The binder covers a stretch of β-strands and adjoining loops on its target, a YmaF family protein from the Terrabacteria group. This surface combines hydrophobic side chains, charged groups and exposed backbone. The binder is a helical minibinder of 71 residues that meets it mainly through helix 1.

Target sequence: MKKKRPTIKKTRTGSTQAQRHVHEFEGSTKLAEEGADRHNHRFAGVTGQAIRAGASHVHEIDLERTDFLNHFHNLKKIRTGPAISVGNGKHVHFVTGQTTLSDGHVHKFNFATLIQAPLV

Starting binder sequence: DEEAMYEALAIIATAVMNAEDDDEYYRRRAKELAKDLYERFPGEGAFSRERLSKFFSPETLKIFYEIVREL

The predicted pose of the binder on its target:
Amino acid sequence: MKKKRPTIKKTRTGSTQAQRHVHEFEGSTKLAEEGADRHNHRFAGVTGQAIRAGASHVHEIDLERTDFLNHFHNLKKIRTGPAISVGNGKHVHFVTGQTTLSDGHVHKFNFATLIQAPLV
Amino acid sequence: DEEAMYEALAIIATAVMNAEDDDEYYRRRAKELAKDLYERFPGEGAFSRERLSKFFSPETLKIFYEIVREL
Repeated sequence: MKKKRPTIKKTRTGSTQAQRHVHEFEGSTKLAEEGADRHNHRFAGVTGQAIRAGASHVHEIDLERTDFLNHFHNLKKIRTGPAISVGNGKHVHFVTGQTTLSDGHVHKFNFATLIQAPLV
Repeated sequence: DEEAMYEALAIIATAVMNAEDDDEYYRRRAKELAKDLYERFPGEGAFSRERLSKFFSPETLKIFYEIVREL
């Protein structure tokens, strides 16, 4: 027998929830700067776990890099919008926000996640 | 497979959302993805009004229709 069951905290424990689902995503930021400096950044990643939000849920995104040429930005503590049902028990989330400041500017972004996974 | 269709629609929606600013690249990407999806799910499969309205806002749906009209 192996290894381990989840560790029980000694005192009061909240429920230990298994990962319910996450969403993969990919996209680009919107353009920023002007003239020859005008550019955007591409990104891909995975959300965190579902977080209850009223009658729906959201996810948090923390992404370390959105690379272009000689600098990058992060998506830091970005919350998605609520679940959007697309049929057959599947859903996506719309995500809007702005990147961290880097190289003297930020970029806005607007994208949809892919449908939810767990791996079932 | 319906899951593959939903994934493709989500990717297309992101491309259309980006076509506003970087219109040549993302417009071409959205067009290519829409063409591929239509070929995999012809007829009323992926592009029914009901289904599209779930992945696009009214504003981005207008851009999507402009892009697919060029196909």

All structures and binding effects here are computed, and only experiments could confirm them. Each mutant is made from and compared with the parent sequence, meaning the best design so far.

## Mutant 1: D21L

Is D21L worth synthesizing if my goal is tighter binding?

Prediction: No, it probably binds far worse. D21, on helix 1, rests against target L31, but with leucine there the binder cannot be placed reliably. Although leucine might seem a natural partner for L31, the site may prefer a small polar group, with target K30 close by.

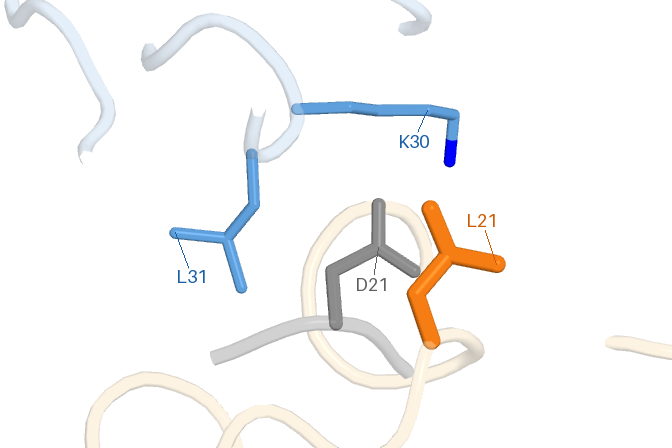
D21L beside target K30 and L31, with the old side chain gray, the new one orange and target residues blue. Dashes in these pictures mark polar contacts in a single prediction; some don't hold up in repeat predictions, and the text doesn't count them.

## Mutant 2: Y6L

I need a binder at least as good as the parent sequence. Does Y6L clear that bar?

Prediction: Yes, and surpasses it. Y6 on helix 1 lies against target V86, G87 and K90. Leucine gives up G87 but keeps the other two, while binder E2 settles against target N88. A smaller aliphatic side chain may fit better between the valine and the lysine's hydrocarbon stem. Y6L is carried forward.

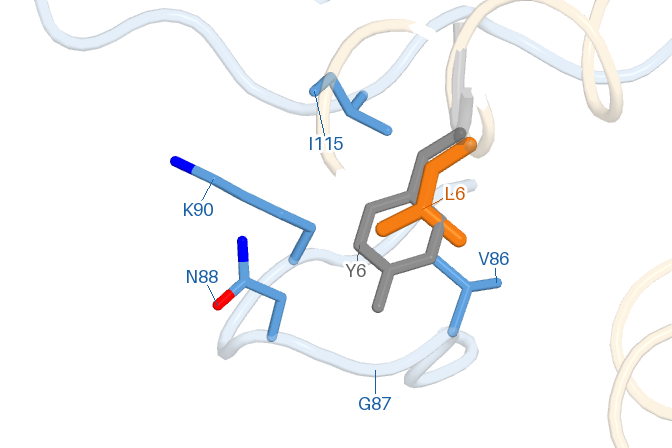
Y6L with target V86, G87 and K90.

## Mutant 3: A10F

Does A10F cost us anything in binding to the target?

Prediction: Yes, a great deal of binding is lost. A10, midway along helix 1, touches target L114, and the mutant has no dependable bound arrangement. The helix probably sits too close to the target here to admit an aromatic ring.

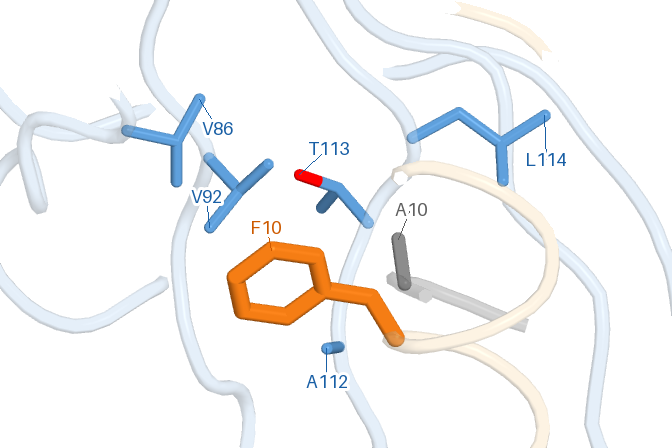
A10F among target V86, V92, A112 and L114.

## Mutant 4: E7D and F55M

Is the mutant with E7D and F55M a poorer binder than the parent sequence?

Prediction: No, an equivalent binder. Like E7, D7 on helix 1 contacts target L114 and I115 and hydrogen-bonds to the I115 backbone. M55 on helix 3 still meets target V86. Elsewhere, binder R51 gains contact with V86 and E2 gains a hydrogen bond to target N88, while binder K54 and Y26 lose target V86 and S28, respectively. These shifts may cancel. Neither replacement is kept.

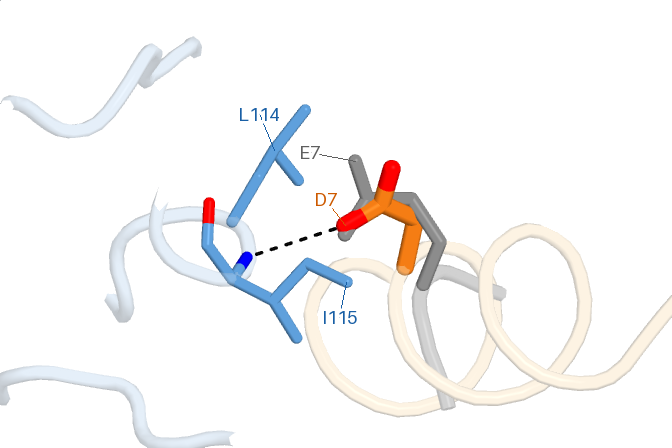
E7D next to target L114 and I115.

## Mutant 5: A10I

If I want tighter binding, is A10I worth making?

Prediction: No, it probably binds much more weakly. Alanine fits against target L114, whereas isoleucine leaves no convincing complex. Since a branched side chain and an aromatic one both fare badly, the likely limit is space.

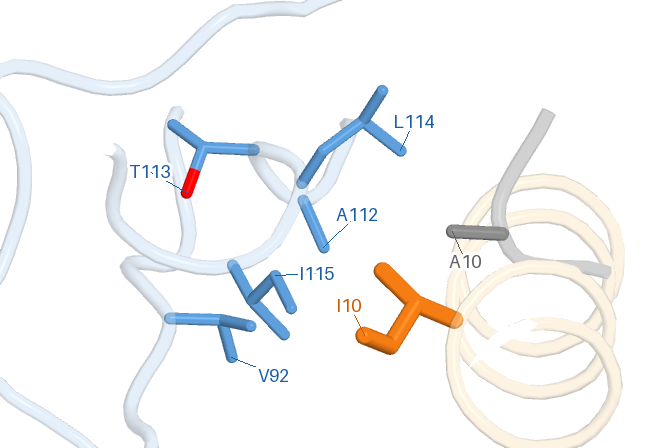
A10I near target V92, A112 and L114.

## Mutant 6: F55V

Does F55V meet my requirement of binding at least as well as the parent sequence?

Prediction: No, it falls far short. F55 reaches from helix 3 to target V86, and with valine the binder's placement becomes uncertain. Methionine is tolerated here alongside E7D, which suggests that valine is too short or that its β-branch suits the helix poorly.

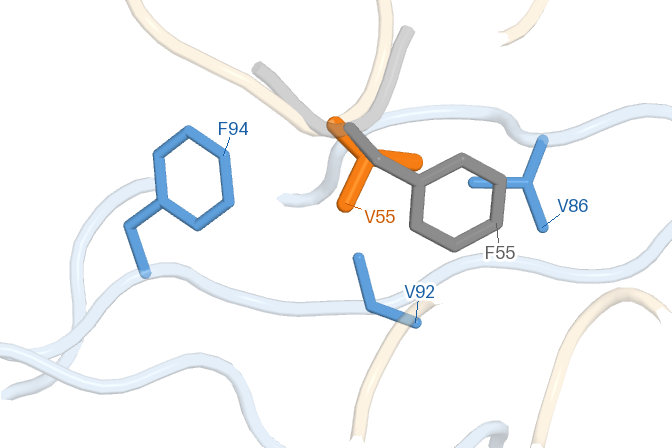
F55V with target V86, V92 and F94.

## Mutant 7: L6I

Do we give up any binding with L6I?

Prediction: Yes, binding is lost. L6 touches target V86 and K90, but isoleucine retains only V86, and binder E3 also stops packing against K90. The two side chains are isomers, so shape seems to matter: leucine branches farther from the backbone and may reach the lysine more easily.

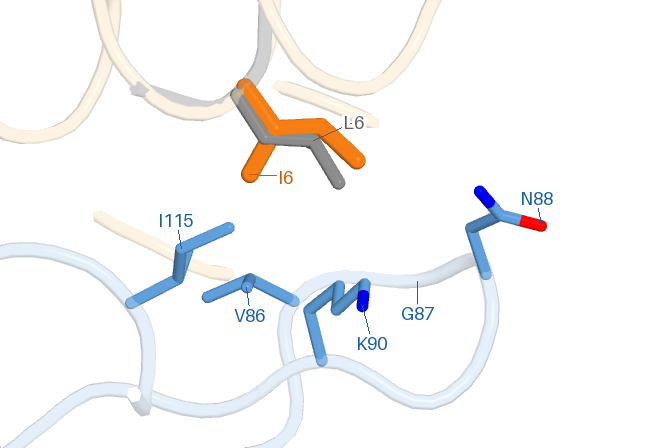
L6I beside target V86 and K90.

## Mutant 8: E7D and Y25E

Do E7D and Y25E together make a poorer binder than the parent sequence?

Prediction: Yes, a far poorer one. In the parent sequence, E7 meets target L114 and I115, and Y25 on helix 2 leans on target R42. The mutant finds no reliable position. The earlier tolerance of E7D points toward Y25E, perhaps because glutamate cannot replace the ring's packing, but neither replacement is tested alone.

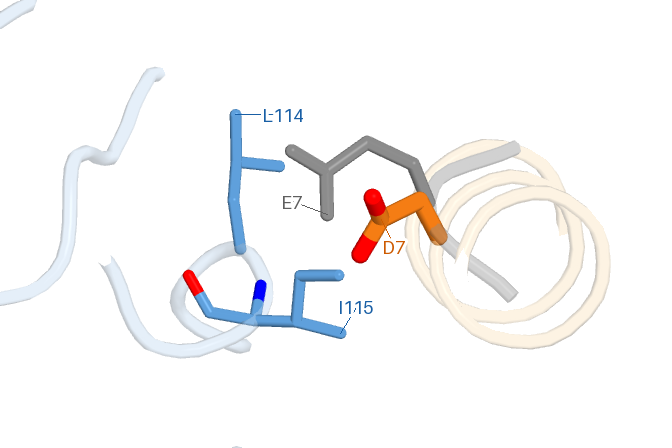
E7D by target L114 and I115, with the mutant laid onto the pose of the parent sequence.

## Mutant 9: E2F

Is E2F worth synthesizing for tighter binding?

Prediction: Probably not; binding looks unchanged. E2, at the start of helix 1, touches target N88. Phenylalanine reaches G87 as well, while a salt bridge from binder D21 to target K30 disappears. The ring may be too peripheral to bury much surface. E2 stays.

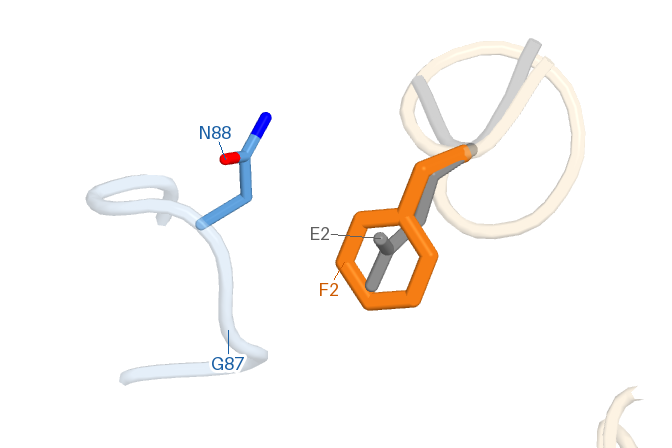
E2F alongside target G87 and N88.

## Mutant 10: N18F and R29K

I need to match the parent sequence or beat it. Does N18F with R29K clear that bar?

Prediction: No, it misses by a wide margin. N18 on helix 1 hydrogen-bonds to the backbone of target N110, while R29 on helix 2 has no lasting target contact. No trustworthy complex emerges for the mutant. Phenylalanine adds bulk and cannot make that bond, a plausible cause, though R29K may contribute.

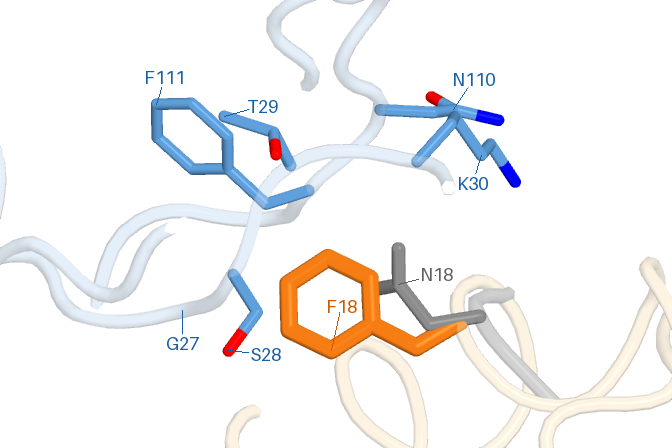
N18F near target S28, N110 and F111, with the mutant superimposed on the pose of the parent sequence.

## Mutant 11: T14H and D23N

Does combining T14H with D23N cost us binding?

Prediction: Yes, the loss is large. T14 on helix 1 sits against target F111 and hydrogen-bonds to the A112 backbone, and binder loop residue D23 hydrogen-bonds to target N40. How the mutant would sit is unresolved. Histidine may crowd the strand, or the lost charge may matter; the two effects cannot be separated.

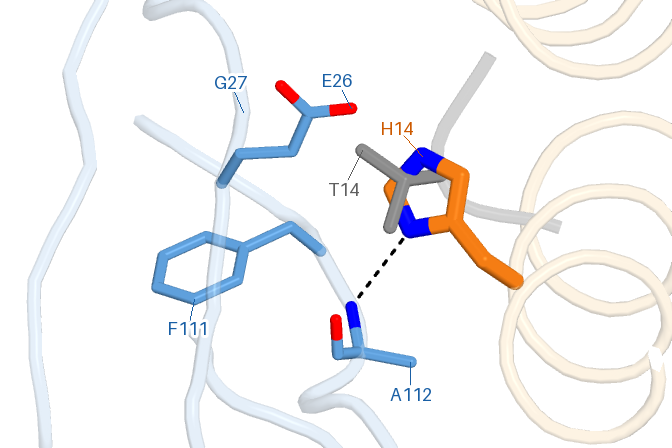
T14H among target E26, G27, F111 and A112.

## Mutant 12: L6P

Is L6P a poorer binder than the parent sequence?

Prediction: Yes, much poorer. Leucine covers target V86 and K90, whereas proline yields no well-defined complex. Proline has little reach and lacks the backbone NH a helix uses, so it probably both removes packing and distorts helix 1.

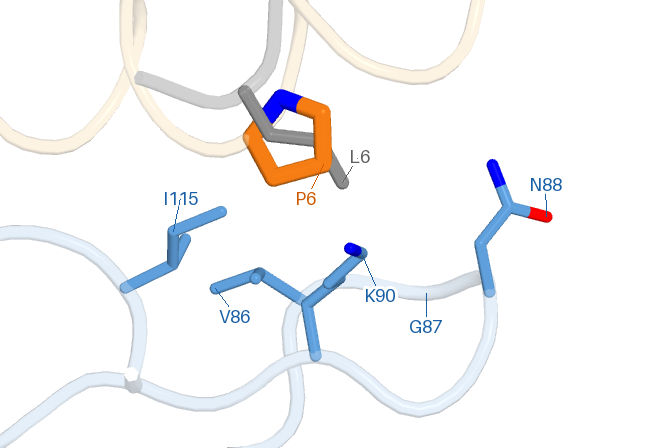
L6P with target V86, G87 and K90.

## Mutant 13: E3I and D21W

For tighter binding, is the mutant with E3I and D21W worth making?

Prediction: No, it probably binds worse. E3, early in helix 1, contacts target K90 and I115 and forms a salt bridge with K90. Isoleucine touches N88 and K90 without that charge pairing. W21 spreads over target T29, K30 and L31 but forfeits the salt bridge to K30. Binder E7 also loses its hydrogen bond to target I115. The added hydrophobic contact apparently does not repay these polar losses, though neither replacement can be blamed alone.

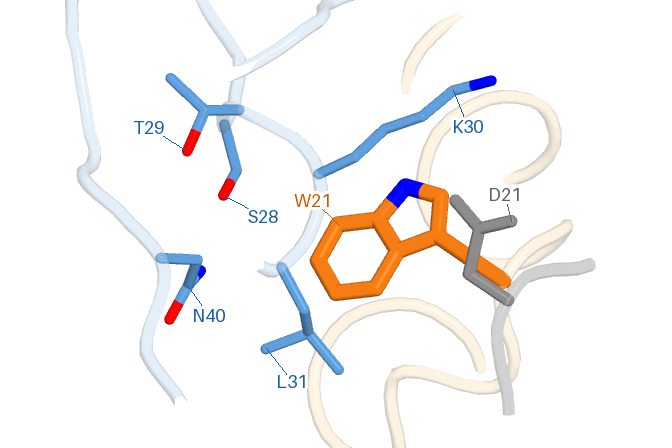
D21W beside target T29, K30 and L31.

## Mutant 14: D23E

Is D23E at least as good as the parent sequence?

Prediction: Yes, it matches it. Either acid hydrogen-bonds to target N40, so the binder loop seems able to absorb the extra methylene. With no clear gain, D23 stays.

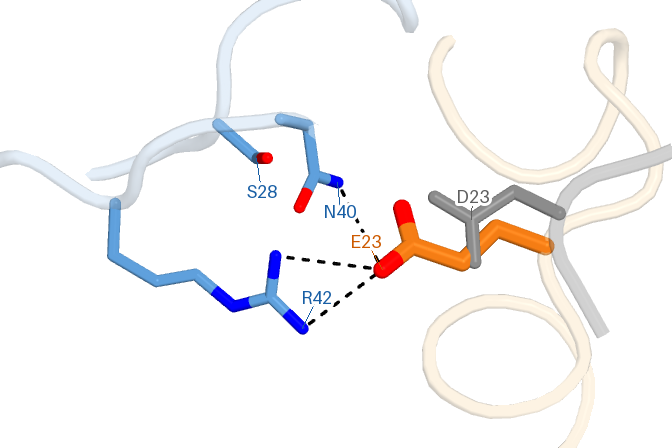
D23E near target S28, N40 and R42.

## Mutant 15: E7N

Does E7N cost us anything in binding?

Prediction: No, it gains binding. Asparagine keeps glutamate's contacts with target L114 and I115, including the hydrogen bond to the I115 backbone, so the contacts do not explain the gain. A neutral amide may be easier to bury beside these hydrophobic residues than either acid. E7N is carried forward with Y6L.

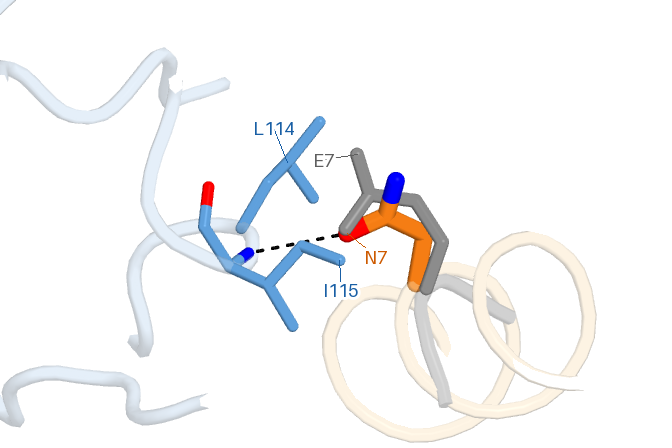
E7N next to target L114 and I115.

## Mutant 16: I11R and T14S

Is the mutant with I11R and T14S a poorer binder than the parent sequence?

Prediction: No, it is a better binder. I11 on helix 1 touches target L114; arginine keeps that contact and adds a salt bridge to target E26. S14 preserves threonine's packing with target F111 and its hydrogen bond to the A112 backbone. The backbone of binder D21 also gains a hydrogen bond to target R38, and binder D23 meets target L31. The new charge pair is an attractive explanation, but the smaller serine could also help. Both replacements are kept.

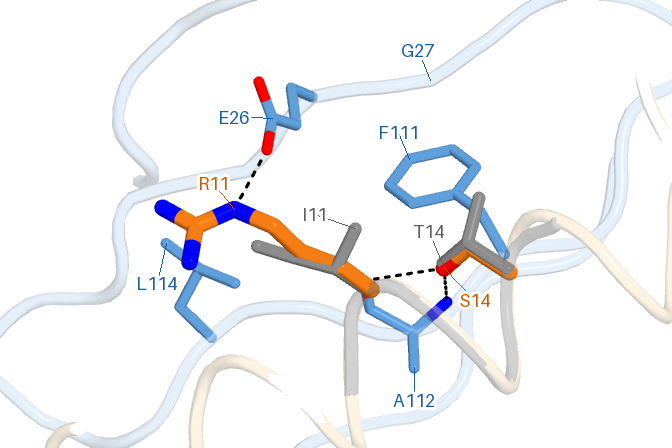
I11R and T14S with target E26, F111, A112 and L114.

## What the target wants

The best design carries Y6L, E7N, I11R and T14S. It is predicted to bind far better than the start, with a confidently modelled interface.

Final binder sequence: DEEAMLNALARIASAVMNAEDDDEYYRRRAKELAKDLYERFPGEGAFSRERLSKFFSPETLKIFYEIVREL

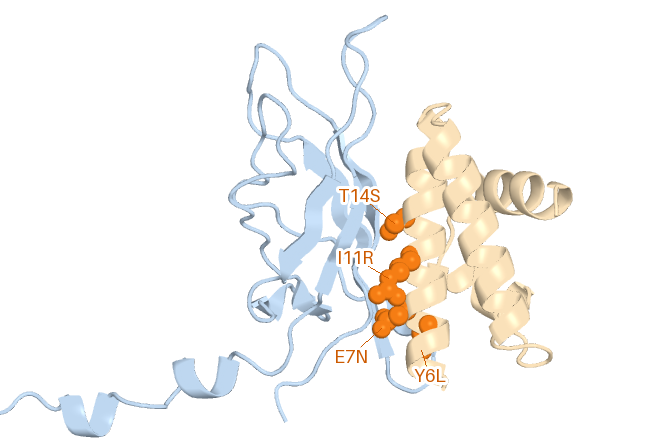
The whole final complex, with the target pale blue, the binder pale orange and side chains that differ from the start as orange spheres.

The predictions favor a close fit along helix 1: leucine at binder position 6 against target V86 and K90, a neutral amide at 7 for the I115 backbone, and alanine at 10 against L114. They also favor, as a pair, arginine at 11 reaching target E26 and a small hydroxyl side chain at 14 for the A112 backbone. Binder M17, never varied, lies against target F94, N110 and F111.

Around this core, the favored design keeps acids at binder positions 3, 20 and 21 near target K90 and K30, asparagine at 18, tyrosine at 25 and a large hydrophobic residue at 55 against target V86. Position 23 accepts either acid, and position 2 accepts glutamate or phenylalanine.

The predictions argue against bulk at 10, isoleucine or proline at 6, valine at 55 and leucine at 21. Less certainly, because the replacements come in pairs, they disfavor rings at 14 and 18, an acid at 25, and trading the acids at 3 and 21 for hydrophobic contact.